# Redesigning a minibinder for a Kribbella GntR family regulator

The target is a DNA-binding GntR family transcriptional regulator from Kribbella.

Target sequence: MSLPVSPLDESDRLVLSDRVYEALIDLLISGRVEPGQALRIEHLATLLNVSPTPVREALARIETTGLVTRVAQKGYRVAPLLAEAQMSELVDARELLELGAMELISGELDSLVRQLETAQDKHEAAARRLAELPAGDPSVTARQREYFEADWSFHLAILHRSSNRYVVQMAEGLGGHLHRRRQGVVVGVNDSQFAVREHAAILTAFQQGDLPGAIEAMRSHMNQIRRRSLKDLAAQPR

Starting minibinder sequence: MSYRYFDYSSLSDDERELYEAFLDLLALQIRYLSDNDDDDDDDDDDDDFSADFFFNKIARAFDLFDDLFKP

The predicted pose of the binder on its target:
Amino acid sequence: MSLPVSPLDESDRLVLSDRVYEALIDLLISGRVEPGQALRIEHLATLLNVSPTPVREALARIETTGLVTRVAQKGYRVAPLLAEAQMSELVDARELLELGAMELISGELDSLVRQLETAQDKHEAAARRLAELPAGDPSVTARQREYFEADWSFHLAILHRSSNRYVVQMAEGLGGHLHRRRQGVVVGVNDSQFAVREHAAILTAFQQGDLPGAIEAMRSHMNQIRRRSLKDLAAQPR
Amino acid sequence: MSYRYFDYSSLSDDERELYEAFLDLLALQIRYLSDNDDDDDDDDDDDDFSADFFFNKIARAFDLFDDLFKP
Repeated sequence: MSLPVSPLDESDRLVLSDRVYEALIDLLISGRVEPGQALRIEHLATLLNVSPTPVREALARIETTGLVTRVAQKGYRVAPLLAEAQMSELVDARELLELGAMELISGELDSLVRQLETAQDKHEAAARRLAELPAGDPSVTARQREYFEADWSFHLAILHRSSNRYVVQMAEGLGGHLHRRRQGVVVGVNDSQFAVREHAAILTAFQQGDLPGAIEAMRSHMNQIRRRSLKDLAAQPR
Repeated sequence: MSYRYFDYSSLSDDERELYEAFLDLLALQIRYLSDNDDDDDDDDDDDDFSADFFFNKIARAFDLFDDLFKP
């Protein structure tokens, strides 16, 4: 069991923090843990066989999304699902940032269009694979993850085209896409065909060079996200 | 623009199964911790029994994922 003293430099600690972050995010959005459950830094470090530092860093990053809360003198806890009003406010903020980012787009659109075509192809394929799963298939969590990541990559390409690092940073920091993923997984709804068609309308407008049309298609898409999110919350007993 | 991320879509079926099992075991251990801490205040340390049972499986699975993160 003899290991080198101080086995990690700063770069290695950042890699471990990213690994812990991704594992904990996946745990949280998959519904494997319940609101209120404790996430103890030292216990997680022991379970993962890492130092407490990357665990502490990962939890601090997750806290900024609202998926965990820090409770004074008790540490981190799994946060509750967002209430209807909170979800509506989060979608409003996401809409403001994404539509605002689109208003910053200028110049040639060919590179963006190619990126969106690639993201759209992945989104369609993931939606199809998810829809084709037999009931009770153990791969459902993996297929849901692929679907939501492809969905978000479409939005992220548009955000990056704004060429404004602060807009991108704020949109990612909201964690709005993570909260929607968590809701979709926990509620167990599959409305992927609506989202794929809504993205197609946005892509079509960009392909035509119609930025105002793309902005209106995105606005419509955000309205539908809001409506579906609120409907899903209202339909679940609990 | 140096970031590290987990490329889930590039995993083989076996790697995905291992990752999902790792998440299941981690969640199980987190639940055991919460139950024990809520019942006992500070003097007793019974959660070590449950943690020892899963410790090696969880840690080994987490180590195996090191090569899956990309620069």

Every structure and binding outcome described here was predicted by computer, and none was measured.

## Mutant 1: F22L, L23M, L33F

Together, F22L, L23M and L33F were predicted to impair binding severely, leaving the starting design as the running best. All three lay in the binder's first helix, where Phe22 had rested against the target's Ala23 and Leu48, Leu23 against its Asp26 and Arg32, and Leu33 against its His43. The mutant could not be placed reliably. Since every replacement was hydrophobic, side-chain shape probably mattered too.

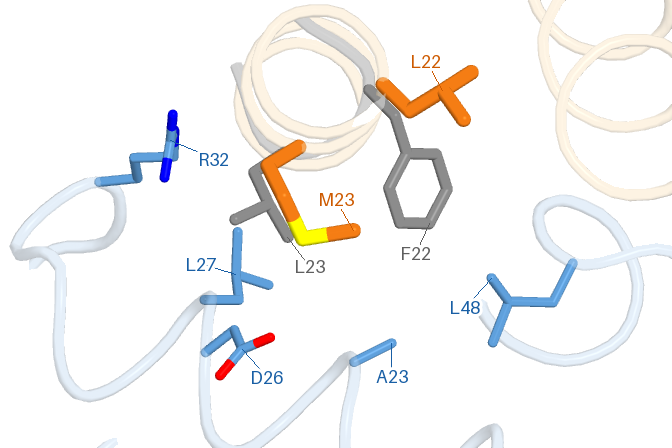
L23M and F22L near target Ala23, Asp26, Arg32 and Leu48, with old side chains in gray, new ones in orange and target residues in blue. Each close-up shows one of several predicted models, with close polar atoms joined by dashes; only those that persist from model to model count as bonds in the text.

## Mutant 2: S34N, F69A

With S34N and F69A, predicted binding was stronger, and this became the running best. Like the serine before it, binder Asn34 hydrogen-bonded to the backbone of target Ala38, but the larger amide also packed against that residue, perhaps making a snugger fit. In the second helix, shrinking Phe69 gave up contact with target Arg19. Elsewhere, binder Leu33 reached target Leu47, while binder Phe6 loosened its hold.

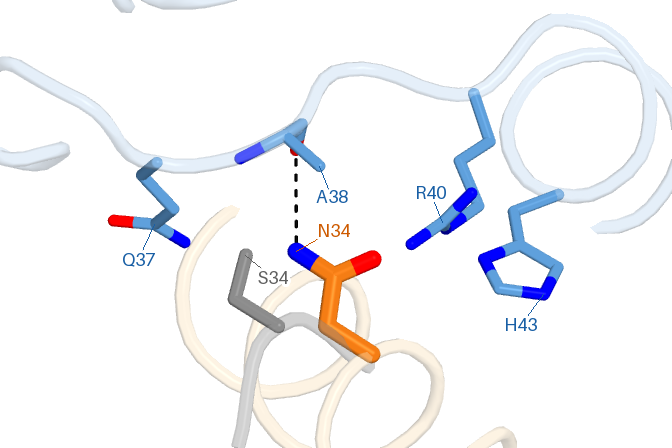
S34N beside target Gln37, Ala38, Arg40 and His43.

## Mutant 3: F22H, L33I, D66N

F22H, L33I and D66N were expected to hurt badly. Binder His22 lost the phenylalanine's contacts with target Ala23 and Leu48, a nonpolar patch that probably suited a polar ring poorly. Ile33 kept target His43 but no longer reached Leu47. Neutral Asn66 still touched target Arg19, without the salt bridge, and the binder shifted position.

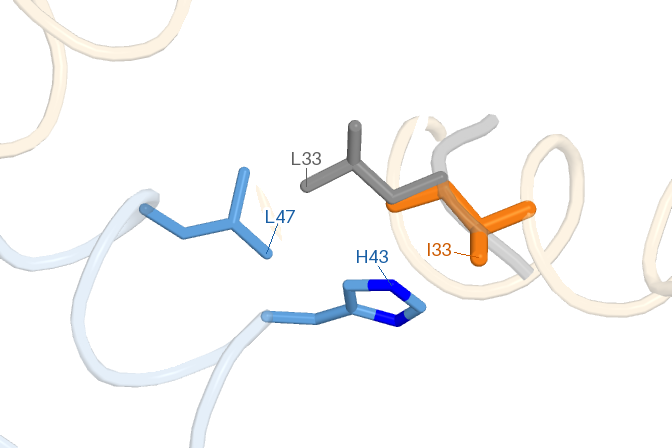
L33I with target His43 and Leu47.

## Mutant 4: Y5K, I30L, L33M

Predicted binding was essentially unchanged by Y5K, I30L and L33M, so mutant 2 remained the running best. In the binder's N-terminal loop, Tyr5 had lain against target Arg19 and Glu22, whereas lysine only grazed Glu22. Leu30 kept target Leu44 and traded Leu39 for Leu47, and Met33 retained His43 and Leu47. Although the binder moved, both helix positions seemed to accept these similar-sized hydrophobic residues.

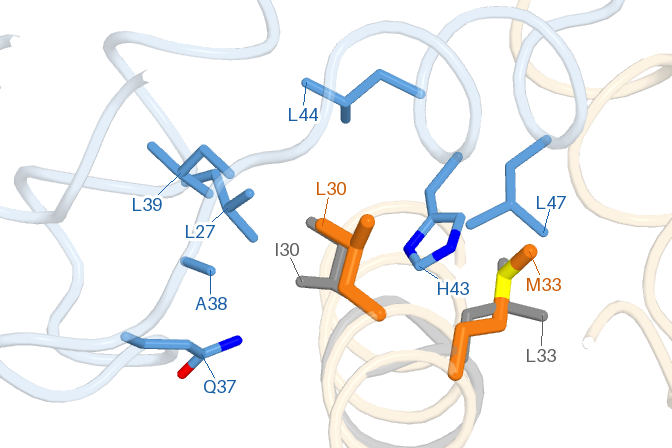
I30L and L33M among target Leu39, His43, Leu44 and Leu47.

## Mutant 5: Y3F, Y5F, Y8P

The loop substitutions Y3F, Y5F and Y8P were predicted to impair binding. Binder Phe3 left target Glu172 for the hydrophobic Leu16, Val20 and Leu48, while Phe5 only brushed Arg19. Pro8 kept target Arg145 but lost Ala142 and Glu146. As the binder shifted, its Phe22, Leu23 and Phe62 each shed packing, which may have outweighed the loop's new contacts.

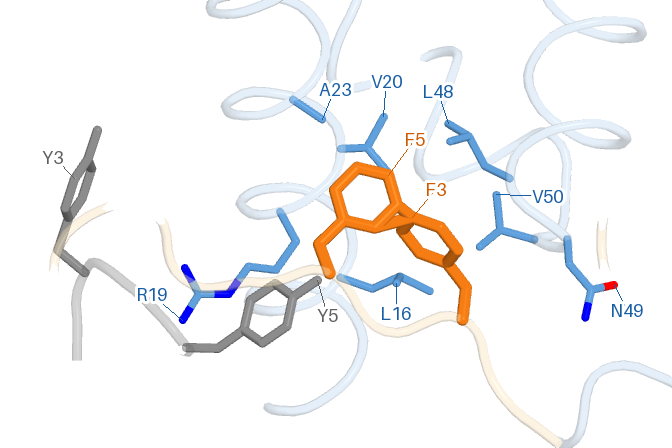
Y3F and Y5F near target Leu16, Arg19, Val20 and Leu48, with the old binder overlaid on the new pose.

## Mutant 6: R4N, I30W, I58V

Predicted binding was far weaker with R4N, I30W and I58V, and no dependable complex emerged. Binder Arg4 had formed a salt bridge with target Glu149, though close to the like-charged Arg145. Ile30 had nestled against target Leu39 and Leu44, and Ile58 against Leu47. Tryptophan may have been too bulky for its site and valine too short, but the effects could not be separated.

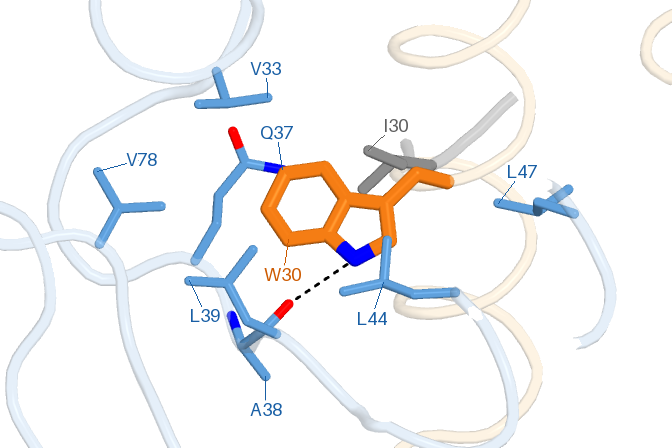
I30W amid target Val33, Leu39, Leu44 and Leu47.

## Mutant 7: F6Y, Y19R, I58W

F6Y, Y19R and I58W were expected to hurt considerably. Binder Tyr6 gained a hydrogen bond to target Arg19 and packing on Glu22. However, replacing binder Tyr19 removed its hydrogen bond and packing with target Asp26 and put a potentially repulsive charge near target Arg145. Trp58 lost the isoleucine's hold on target Leu47, and in the shifted complex binder Phe22 and Phe62 also lost contacts.

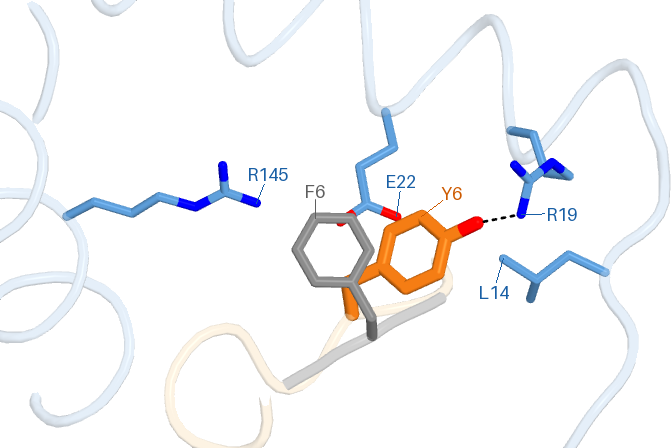
F6Y near target Leu14, Arg19, Glu22 and Arg145.

## Mutant 8: R4M, E20F

R4M and E20F made predicted binding weaker. Binder Met4 gave up the salt bridge to target Glu149 and only skimmed Arg19. In the first helix, Glu20 had held target Arg32 through a salt bridge and a backbone hydrogen bond, whereas Phe20 leaned on target Thr141 and Ala142. That packing apparently did not repay the lost charge pairing.

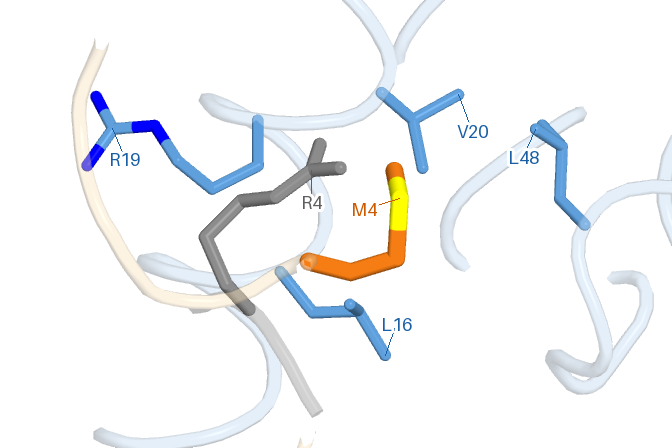
R4M near target Leu16, Arg19, Val20 and Leu48, with the old binder overlaid on the new pose.

## Mutant 9: Y8Q, Y19K, D37T

A large loss of binding was predicted for Y8Q, Y19K and D37T, which yielded no trustworthy bound structure. Binder Tyr8 had covered target Ala142, Arg145 and Glu146, Tyr19 had hydrogen-bonded to target Asp26, and Asp37 to target His43. As in mutant 7, a positive charge at position 19 seemed a poor stand-in for tyrosine, despite the acidic partner.

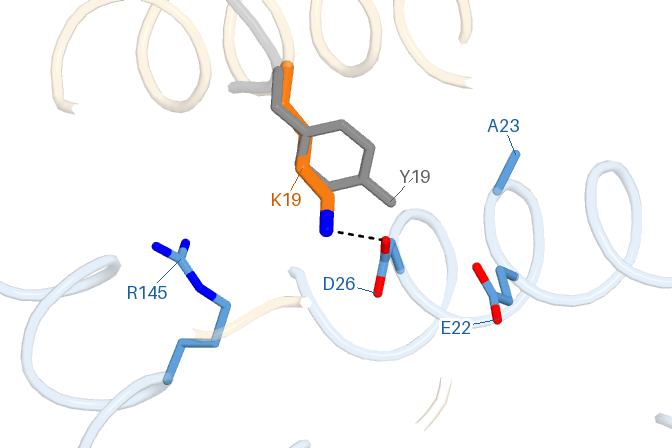
Y19K near target Glu22, Ala23, Asp26 and Arg145.

## Mutant 10: Y3A, Y5P

Y3A and Y5P were expected neither to help nor to hurt, and were not kept. Binder Tyr3 had touched target Glu172, and Tyr5 target Arg19 and Glu22, while neither replacement made lasting contact. These loop tyrosines therefore appeared to contribute little.

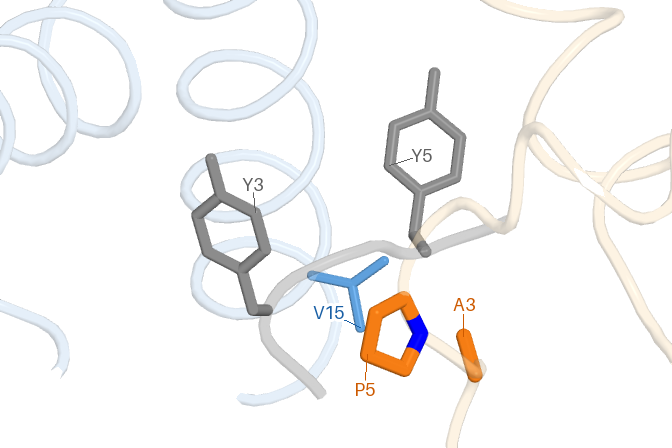
Y3A and Y5P with target Val15, the old binder overlaid on the new pose.

## Mutant 11: D37N, A59E

Predicted binding was much weaker after D37N and A59E. Binder Asn37 lost the hydrogen bond to target His43. Ala59, in the second helix, had lightly touched target Leu47, Leu48 and Asn49, and a long, charged glutamate may not have fitted there, since it kept no stable contact. The binder moved, also losing its packing from Leu33 to target Leu47 and its salt bridge from Asp66 to target Arg19.

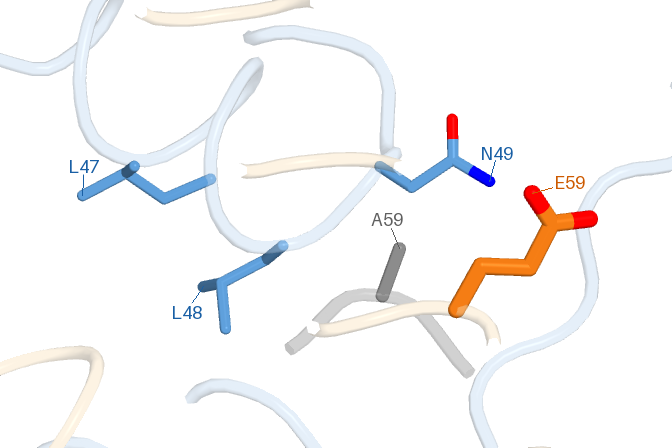
A59E beside target Leu47, Leu48 and Asn49.

## Mutant 12: I30D, F62I

I30D and F62I were predicted to impair binding sharply, and the binder found no convincing position. Aspartate would bring a charge to target Leu39 and Leu44, where burial is likely to be costly. In the second helix, Phe62 had spread across target Arg19, Val20 and Leu48, a surface that isoleucine probably could not cover.

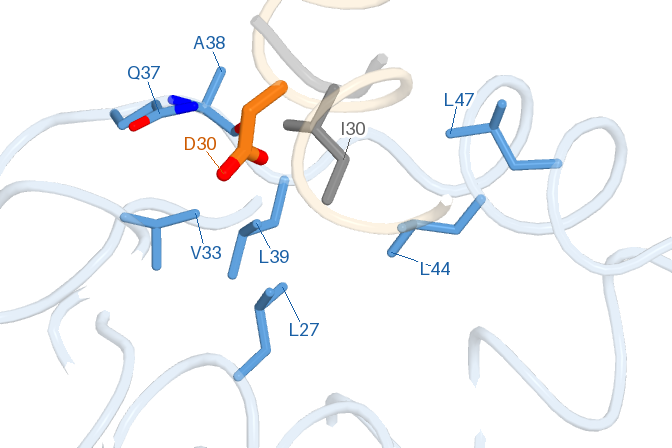
I30D among target Leu27, Leu39, Leu44 and Leu47, with the mutant overlaid on the earlier design's pose.

## Mutant 13: Y3D, Y8R, A27W

Y3D, Y8R and A27W left predicted binding about level, and mutant 2 stayed the running best. Binder Asp3 lost target Glu172, while Arg8 formed salt bridges with target Glu22, Asp26 and Glu149, close to the positive Arg145. Ala27 had touched target Arg32, and tryptophan extended this to Leu27, Val33, Glu34 and Gln37. The contacts did not explain why the richer interface brought no gain.

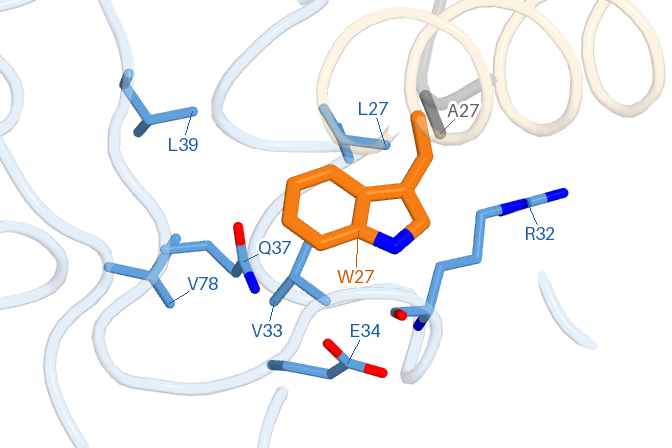
A27W against target Leu27, Arg32, Val33, Glu34 and Gln37.

## Mutant 14: I30T, L33T, F62W

The combination of I30T, L33T and F62W was expected to hurt greatly, and gave no credible complex. Small, polar threonines replaced the binder residues that had covered target Leu39, Leu44, His43 and Leu47, probably weakening that hydrophobic patch. Tryptophan also enlarged the ring facing target Arg19, Val20 and Leu48.

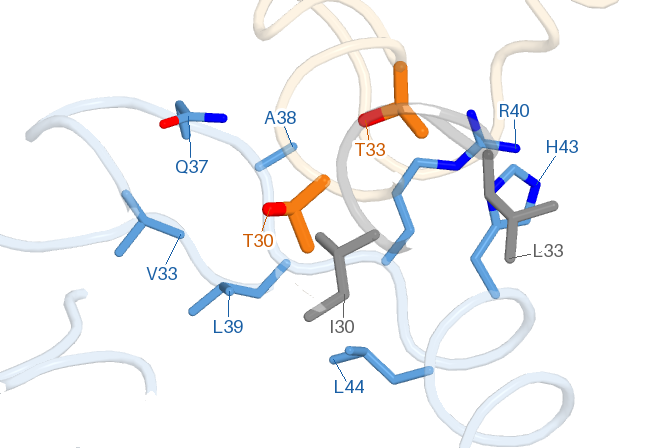
I30T and L33T near target Leu39, His43 and Leu44.

## Mutant 15: Y5P, L33M, D66V

Y5P, L33M and D66V were predicted to improve binding, making this the running best. Binder Pro5 only grazed target Glu22, and Met33 kept target His43 while exchanging Leu47 for Ala38 and Arg40. Val66 sacrificed the salt bridge to target Arg19 but packed against both Arg19 and Leu16. Because Y5P and L33M had each appeared in neutral mutants, this nonpolar contact was a plausible source of the gain, though it was never tested alone.

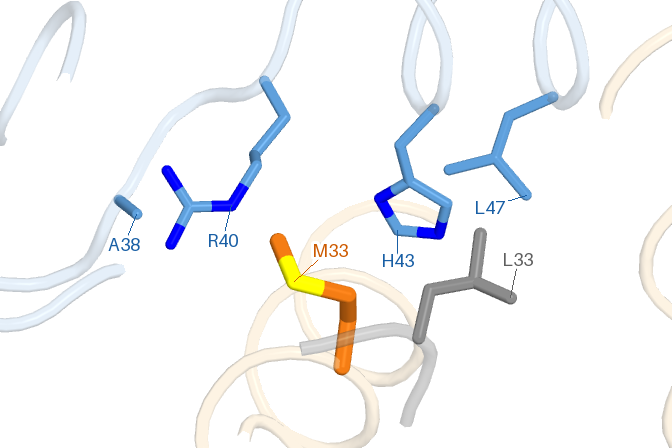
L33M with target Ala38, Arg40, His43 and Leu47.

## Mutant 16: F55I, A59S

No real change in binding was predicted for F55I and A59S, which were not carried forward. Binder Ile55 kept target Leu47 and added Thr46, suggesting that no ring was needed there. Ser59 packed against target Leu48 and Asn49 in place of the alanine's backbone hydrogen bond to Leu47, and was apparently small enough to fit.

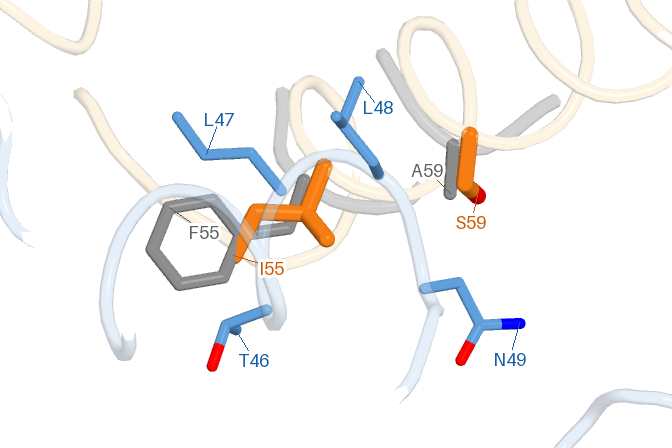
A59S and F55I along target Thr46, Leu47, Leu48 and Asn49.

## Mutant 17: F55Y, F62W

Predicted binding was weaker with F55Y and F62W. Binder Tyr55 and Trp62 gained hydrogen bonds to the backbone of target Thr46 and Leu48, respectively. Yet Trp62 lost target Val50, binder Ala59 lost its backbone bond to target Leu47, and Val66 slipped off target Arg19. The larger rings may have unseated the second helix.

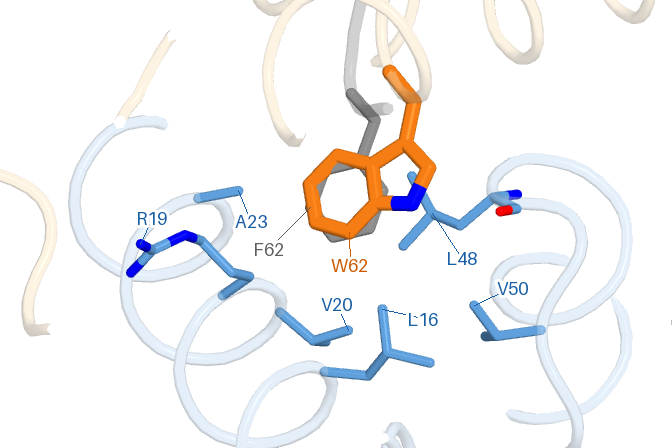
F62W among target Arg19, Val20, Leu48 and Val50.

## Mutant 18: S2P, R16L, F55R

S2P, R16L and F55R were expected to help, and the mutant became the running best. Binder Pro2 lost a faint contact with target Asp18, and Arg55 packed on target Leu47 as phenylalanine had. Binder Arg16 had paired with target Glu146 but sat near the positive Arg143, whereas leucine just brushed Ala142 and Arg143. Relief of that repulsion may have contributed, as may a new hydrogen bond from binder Arg31 to the backbone of target Arg32.

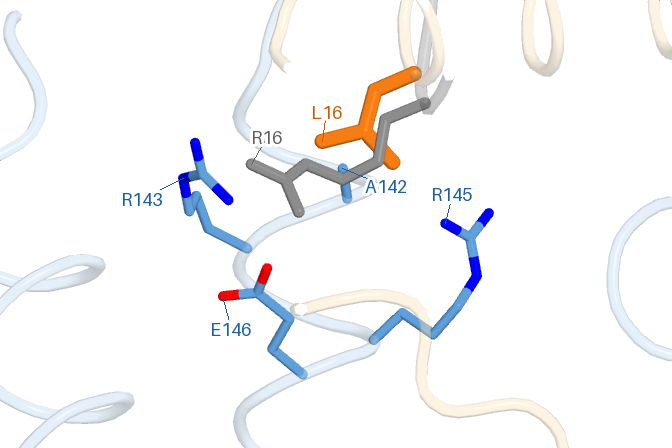
R16L near target Ala142, Arg143, Arg145 and Glu146.

## What the target wants from a binder

Mutant 18 was the best overall, with a confidently modelled interface and far stronger predicted binding than the start. It carried S2P, Y5P, R16L, L33M, S34N, F55R, D66V and F69A.

Final sequence: MPYRPFDYSSLSDDELELYEAFLDLLALQIRYMNDNDDDDDDDDDDDDFSADFFRNKIARAFDLFVDLAKP

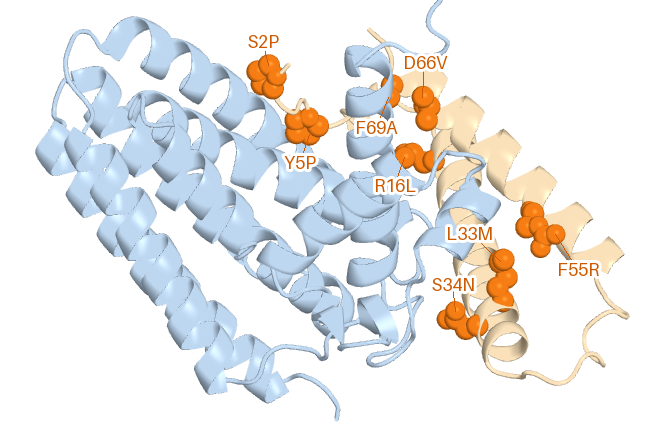
The final complex, with the target pale blue, the binder pale orange and side chains that differ from the start as orange spheres.

Substitutions always came in groups, so preferences at single positions remain inferences. The predictions favored a closely fitted hydrophobic face: binder Phe22 on target Ala23 and Leu48, Leu26 and Ile58 on Leu47, isoleucine or leucine at 30 by Leu44, and methionine or leucine at 33 by His43. In the second helix, they favored a small residue at 59, Phe62 across target Arg19, Val20, Leu48 and Val50, and Val66 by Leu16.

Around that face, the favored polar contacts joined binder Tyr19 to target Asp26, Glu20 and Asp24 to Arg32, Asn34 to the Ala38 backbone, and Asp37 to Arg40 and His43. Binder positions 3, 5 and 55 were more forgiving.

The predictions argued against polar or oversized residues at 30, replacing Phe22, Ile58 or Phe62, removing the acids at 20 and 37, and placing positive charge at 19 or perhaps 16, near the target's Arg145 and Arg143. Extra contacts were no guarantee of stronger predicted binding, especially when existing packing was lost.